Client: The target is D-lactate dehydratase from Agaricales. The site mixes greasy side chains, which favor burial, with charged groups and backbone that need water or a polar partner. How can a 90-residue minibinder satisfy both?

Target sequence: MPVVLFVDYPHTKLYAPLIDHKFQDKYDLLVVPGGAKGADTISKNANVQELVRQYYEKKLVGMICAGSLAAKTSGLPKQPLTSHPSVKKQLEKDFEYSEESVVISGNGNLVTSRGPGTAFPFALALVEILCGTKKRTEVQNPMVFPPGTPF

Starting binder: GKKYRPIIIILFISDDKNLYLLLVFLVIDEDTNDSKYFGVLLVFVASYDDVTDDTIKKLIEDALKKAKDKTGIDFASFDKDGNLVVHENN

The two are predicted to dock like this:
């Protein structure tokens, strides 16, 4: 049964359970969220780094905004990646940096995106990977996105 | 009994000033592979420093309650320590 795992921002006691390694087998998806200070703290956490590596190898990892820093701190291989522009300099030497709204890498196991303005395309890409293209279309069509929305 | 596959995506995206919360709740009927799309919430919060853990918790709880009322499925809840526990659904 697919269950989404997410990782919280820096005021984070409410959401810190995602650091507990009991979650390593429990979910289908790990999401590393943004936030400049939170992303820096989260990406440096050894338990988060281990969860990122495990989900990257066997399941699915999403990273958005500054959350893409976790790809570097977890030691993921050089591959296409995007992020918030504010952390581009920290990532562009270690990855094939892209400015697309959503970048899928790791043979489909890594999905990265840029910020609040790309959150819907990011979430829909995750739905597509978990559930298929037909299901993504069924979810996306009723949302009534403006013409020209980048996906 | 009918089987449903819940999908919950909860995103916190912030900069130094703003917090955005995106919640997506999906229920997939495993027999027909049809989806019920029932909740998307984007909350724009004007000040990151004005937002407390209780404010965020309440926003998520309200959204989870609406999803439960609409679908009959209890997707997640907070435990006594403030941890979000995603429920397995049968």

Consultant: It has to cover the nonpolar surface without stranding the polar groups. Every structure here is computed, and each verdict on binding comes from those models rather than from measurement.

Client: Each candidate applies changes to the running best binder, initially the starting one. How would binding shift if it took on F12→Q, L22→Q, K57→E and F78→M?

Consultant: It would likely weaken, so the starting design stays. Binder F12 lies against target F6 and Y9, L22 against target A119 and F120, and both K57 and F78 against target L14. The candidate has no reliable placement. Polar glutamines may suit those greasy patches poorly, but no change is tested alone.

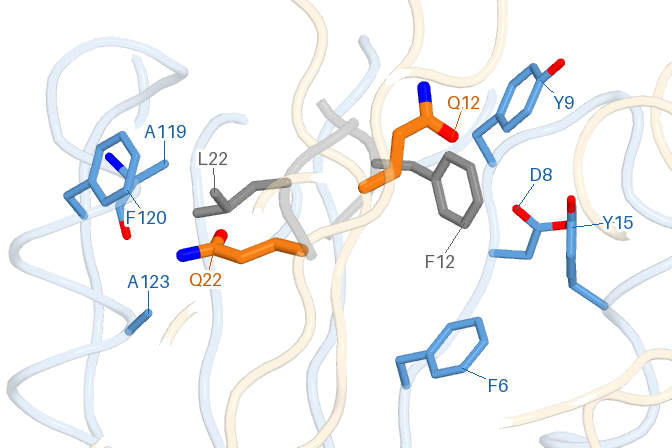
F12→Q and L22→Q near target F6, Y9, A119 and F120, with old side chains gray, new ones orange and target residues blue. Only one of the repeated predictions is pictured each time, with dashes for its possible hydrogen bonds; the text follows the consensus of the predictions, so the two can differ.

Client: I'm worried A46→G might wreck binding. Should I be?

Consultant: No, it seems to leave predicted binding alone, though the candidate's placement is uncertain. Binder A46, in the third strand, has no consistent target contact to lose. We keep alanine.

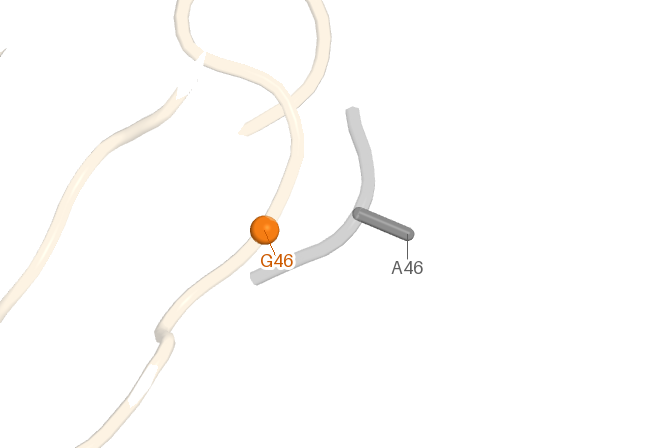
A46→G, with no target residue close enough to draw.

Client: Do P6→L, I8→L, L11→F and L42→Y make this a weaker binder?

Consultant: Not weaker; stronger, the models say, and this becomes the running best. In the first strand, positions 6 and 8 still only graze the target's N-terminus. Where binder L11 meets target F122, F11 also reaches V31 and I64. Binder L42 has no regular partner, whereas Y42 covers target A119 and F120 and hydrogen-bonds to the P116 backbone. Binder S35 also gains hydrogen bonds to target K135 and E138. The larger rings plausibly fill unused space, although credit belongs to the set.

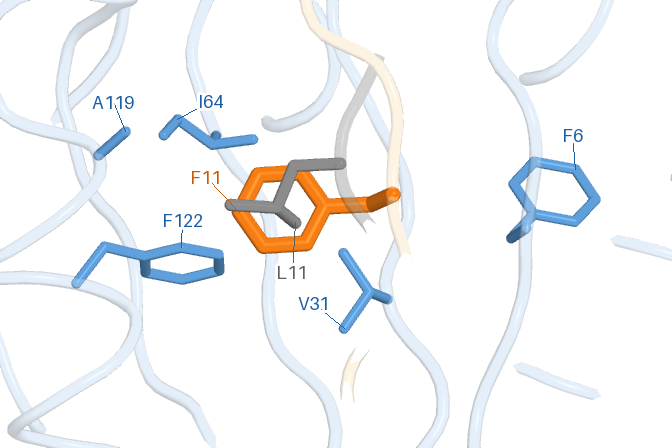
L11→F beside target V31, I64 and F122.

Client: Do R5→A, L8→D, I9→E and I28→L disrupt association with the target?

Consultant: Yes, predicted association is severely disrupted, with no dependable pose, so we drop them. Binder R5 hydrogen-bonds to the backbone of target L130, and I28 rests on target C131 and K135. Binder L8 brushes target V3 and V4, while I9 brushes target L29, A123, L126 and V127. Putting acids in such oily surroundings probably costs them water without offering a partner.

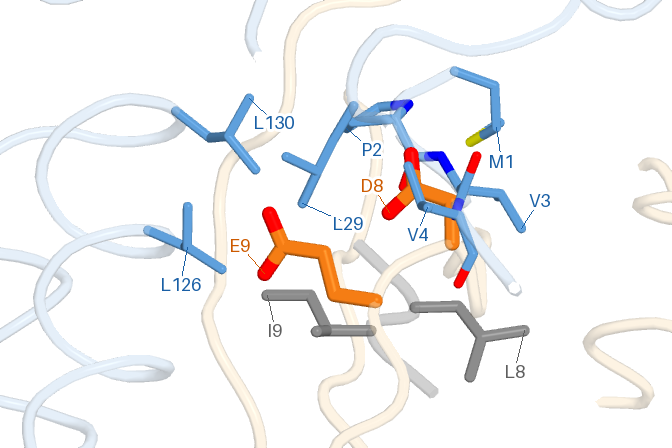
L8→D and I9→E near target V3, V4, L29 and L126.

Client: If I56→S went in, would the complex be more or less stable?

Consultant: Less stable, by prediction, so isoleucine stays. From the binder's helix, I56 presses on target T12 and L14; with serine, the binder finds no convincing placement. Losing that nonpolar contact may matter in this pose.

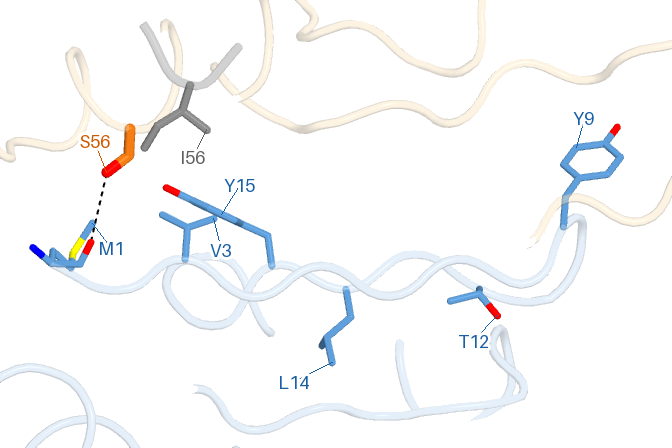
I56→S near target Y9, T12 and L14.

Client: How would binding shift with S35→I?

Consultant: It would probably strengthen, and we carry it forward. Binder S35, in a loop, hydrogen-bonds to target K135 and E138, while isoleucine nestles against those same residues. Lysine and glutamate have hydrocarbon stems beneath their charges, and covering them may be worth more than hydrogen bonds that water can replace.

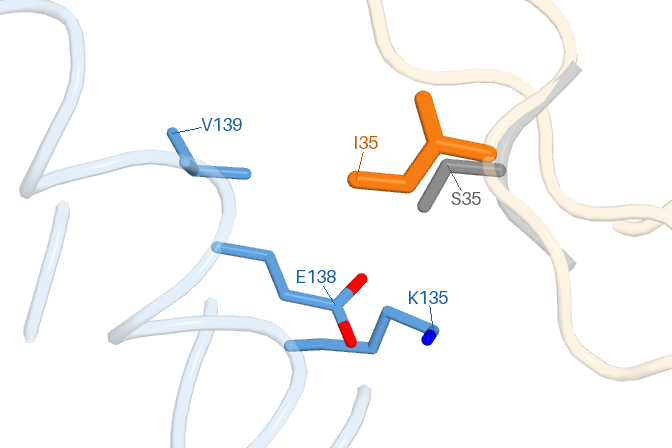
S35→I beside target K135, E138 and V139.

Client: Should I worry that L6→M, L8→W, F38→Y and I56→S might wreck binding?

Consultant: Yes, binding is predicted to worsen greatly, and none is kept. Binder L6 and L8 form backbone hydrogen bonds with target V3, F38 sits on target V139 and M143, and I56 on target L14. No clear pose remains. I56→S is already unfavorable alone, and bulky tryptophan might additionally disturb the backbone pairing.

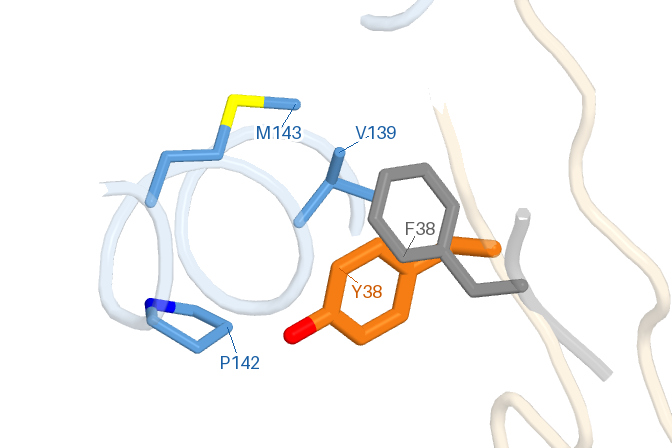
F38→Y near target V139, P142 and M143.

Client: Might I13→V, L19→W and E30→K make it a weaker binder?

Consultant: It is predicted to be stronger, in fact, giving a new running best. Binder I13 touches target G115, P116 and A119; V13 trades A119 for I64, while binder F11 picks up A119. Binder L19 has no lasting contact, but W19 lies over target G34 and G35. Glycines leave backbone exposed, which may suit a flat ring. Binder position 30 stays off the interface, and individual contributions are unresolved.

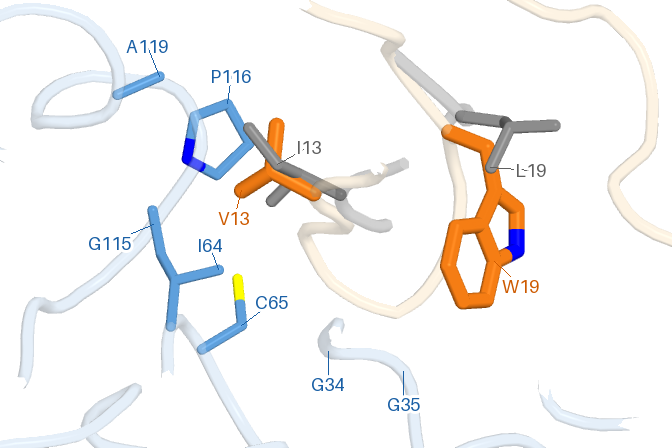
I13→V and L19→W near target G34, G35, I64, G115 and P116.

Client: Do F11→A, W19→S and L26→I disrupt association?

Consultant: Yes, drastically in the models, which settle on no pose, so we discard them. Binder F11 fills the space among target V31, I64, A119 and F122, W19 covers target G34 and G35, and L26 meets target V139. Replacing both rings with small side chains presumably leaves gaps.

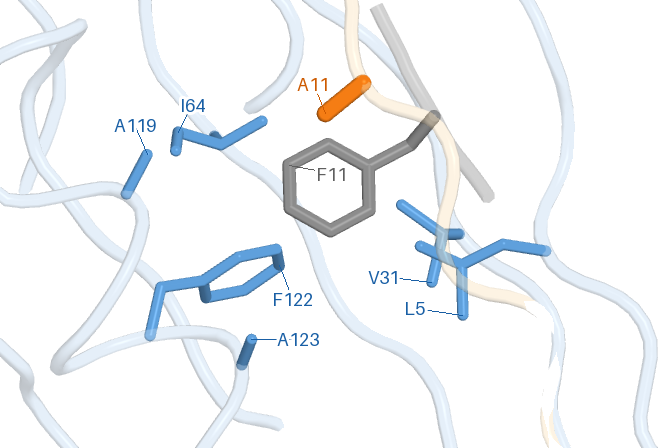
F11→A near target V31, I64, A119 and F122.

Client: With R5→Y, I9→V, D16→W and I28→Y, would the complex be more or less stable?

Consultant: Much less stable, as predicted, and the running best stands. Binder R5 bonds to the target L130 backbone, I9 contacts target L5 and L126, D16 skims target A36, H84 and S86, and I28 meets target C131 and K135. The candidate's position is unresolved. The new rings may crowd the interface while valine underfills it.

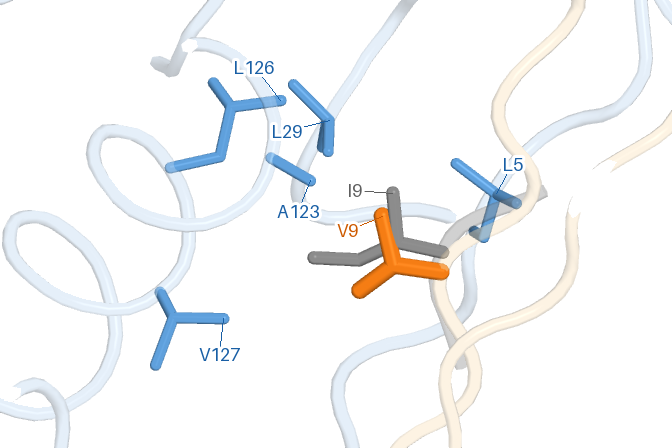
I9→V near target L5, L29 and L126.

Client: How would binding shift with R5→K, L8→P, F11→M and I60→D?

Consultant: It would likely weaken sharply, with no trustworthy pose, so these go. Binder L8 pairs with the backbone of target V3 and L5, and proline lacks the amide hydrogen such pairing uses. Methionine removes the ring at binder position 11, and lysine may not reproduce R5's bond to target L130. Binder I60 has no stable target contact, but an acid there could unsettle the helix.

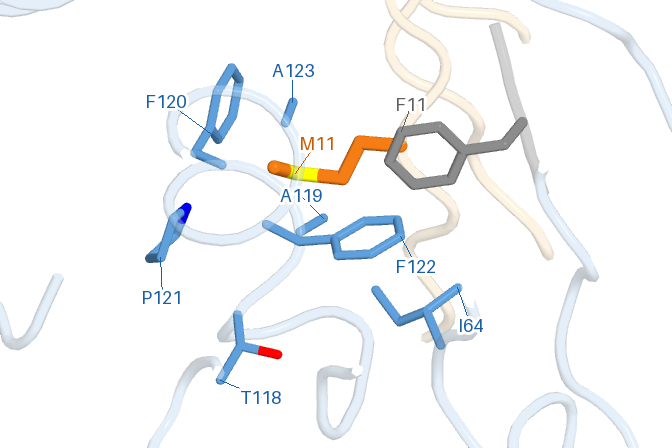
F11→M near target I64, A119, F122 and A123.

Client: I'm worried about L6→P, I9→V, F11→Y and D49→E. Should I be?

Consultant: Yes, binding is predicted to be far worse, and we leave them out. No pose is credible. Proline could break binder L6's backbone pairing with target V3, valine shortens I9 beside target L5 and L126, and tyrosine brings a hydroxyl into F11's nonpolar pocket. Binder D49 only grazes target H11, making it a less obvious suspect.

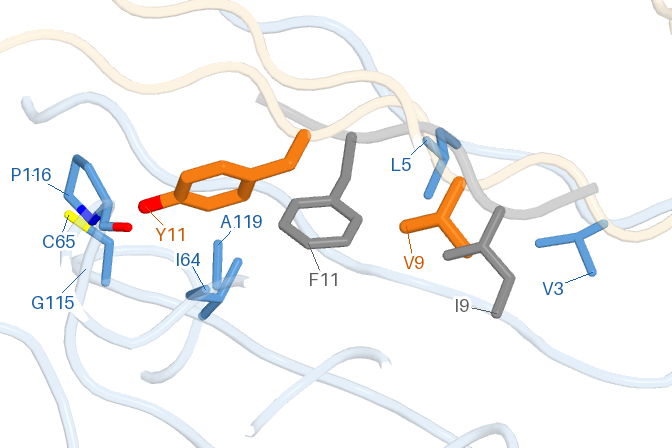
F11→Y and I9→V near target V3, L5, I64 and A119.

Client: Would V43→K, D53→E, I56→K and L59→A make a weaker binder?

Consultant: Not weaker but stronger, by prediction, and all are adopted. The pose shifts. Binder D53 touches target L14 and bonds to its backbone, whereas E53 rests on target H11. Binder I56 by now only brushes target L14, and K56 has no persistent contact, which may explain why isoleucine can go here. Positions 43 and 59 remain off the interface. Binder L22, F38 and V40 gain target A123, P142 and M143 respectively, while other contacts lapse, so any benefit may come from reseating.

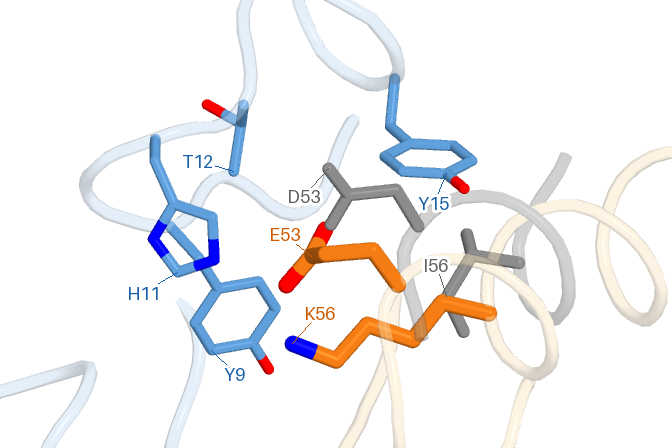
D53→E and I56→K near target Y9, H11 and T12.

Client: Do F11→N, L22→K, L26→M and Y48→R disrupt association?

Consultant: Yes, predicted association suffers heavily, and none carries forward. Binder F11 is now enclosed by target L5, V31, I64, F122 and A123. Binder L22 covers target A119, F120 and A123, L26 meets target V127 and V139, and Y48 bonds to the backbone of target A36 and K37. The candidate has no well-defined placement, plausibly because burying an amide and a charge is costly.

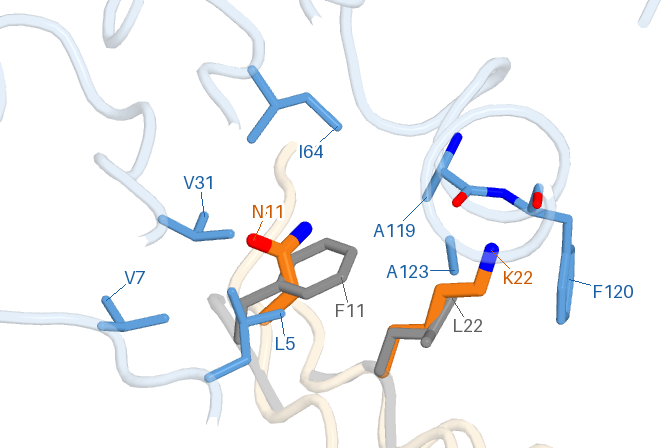
F11→N and L22→K near target V31, I64, A119 and F120.

Client: If I9→L, F11→A and W19→S went in, would the complex be more or less stable?

Consultant: Far less stable in the prediction, so the running best holds. Binder position 9 moves from target L5 and L29 to V31. Binder A11 loses the ring's pocket contacts, and S19 loses target G35. This supports the idea that shrinking these rings leaves gaps, without separating their effects from I9→L.

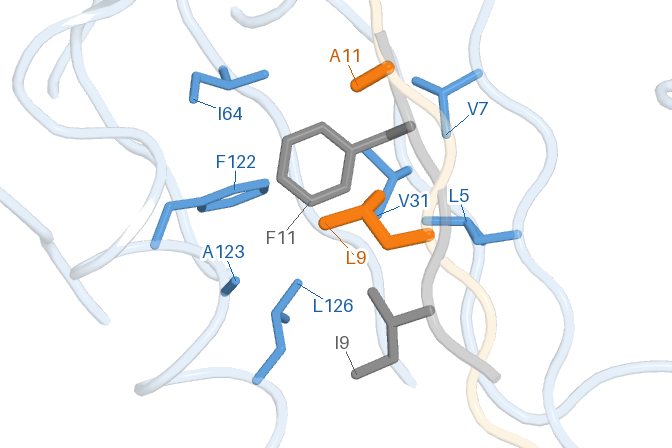
I9→L and F11→A near target L5, V31, I64 and F122.

Client: How would binding shift with I10→L, F38→L and E88→Y?

Consultant: It would probably not shift, and we keep the running best. Binder position 10 loosens against target F6, and L38 keeps target V139 but loses P142. Binder E88 touches target P2, whereas Y88 reaches target M1 and K26, hydrogen-bonding to the latter's backbone. Gains and losses may cancel.

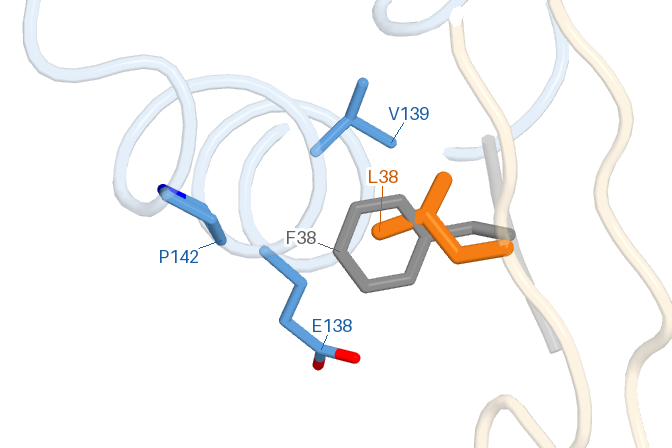
F38→L near target E138, V139 and P142.

Client: Should I worry that L41→E might wreck binding?

Consultant: No, it should enhance predicted binding, and we adopt it. Neither side chain at this third-strand binder position consistently touches the target, so contacts don't explain the gain.

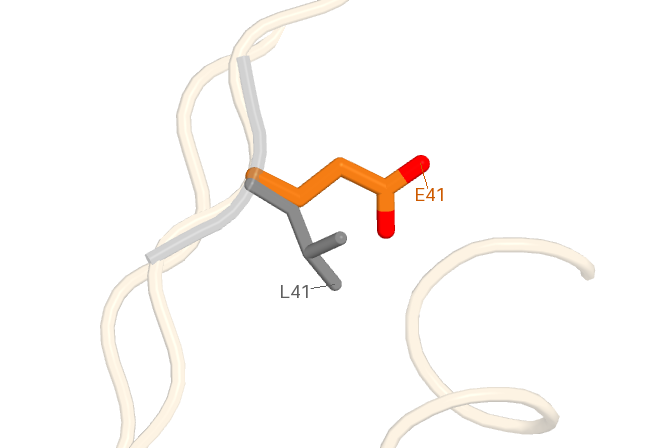
L41→E, with no target residue close enough to draw.

Client: Does Y37→K make this a weaker binder?

Consultant: Not weaker, just equivalent in the models, so tyrosine stays. Neither residue holds a target contact here. Binder N33 gains a hydrogen bond to target K135, without evident benefit.

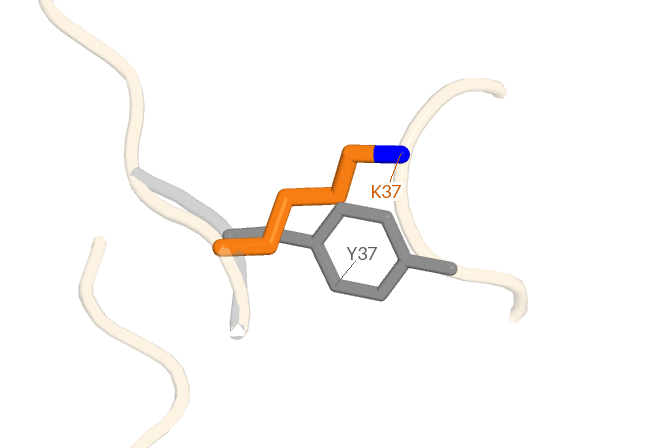
Y37→K, with no target residue close enough to draw.

Client: Which design is best overall, and what does this target want?

Consultant: The running best after L41→E, which has a confidently modelled interface and is predicted to bind far better than the start.

Final binder: GKKYRLILIIFFVSDDKNWYLLLVFLVIDKDTNDIKYFGVEYKFVASYDDVTEDTKKKAIEDALKKAKDKTGIDFASFDKDGNLVVHENN

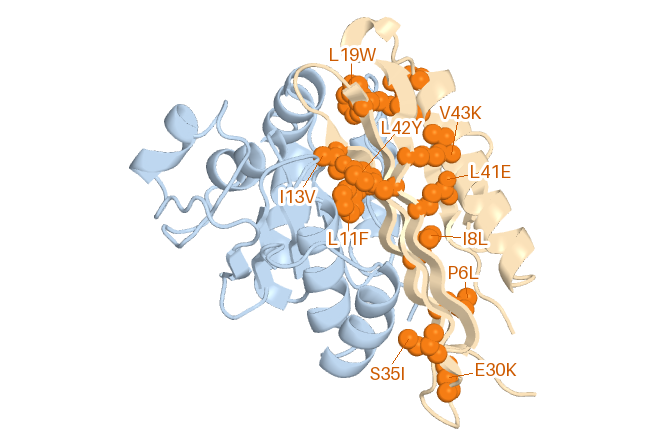
The final complex, with the target pale blue, the binder pale orange and side chains differing from the start as orange spheres.

Consultant: The predictions favor a nonpolar first strand that pairs its backbone with target V3 and V4 through binder L8. Binder I9 meets target L29 and L126, F11 fills the pocket of target V31, I64, F122 and A123, and V13 fits beside target G115 and P116.

Along the target's helices, they favor binder L22 and Y42 over target A119 and F120, with the tyrosine also bonding to the P116 backbone. Hydrophobic binder L26, F38 and V40 cover target V127, V139, P142 and M143, and I35 lies on target K135 and E138. Binder R5 supplies a hydrogen bond to the target L130 backbone.

They disfavor proline or acids in the pairing strand, polar residues at binder position 22, and every tested replacement of F11, although those verdicts all come from grouped changes. New charges appear best tolerated away from the packed interface, as at binder position 41.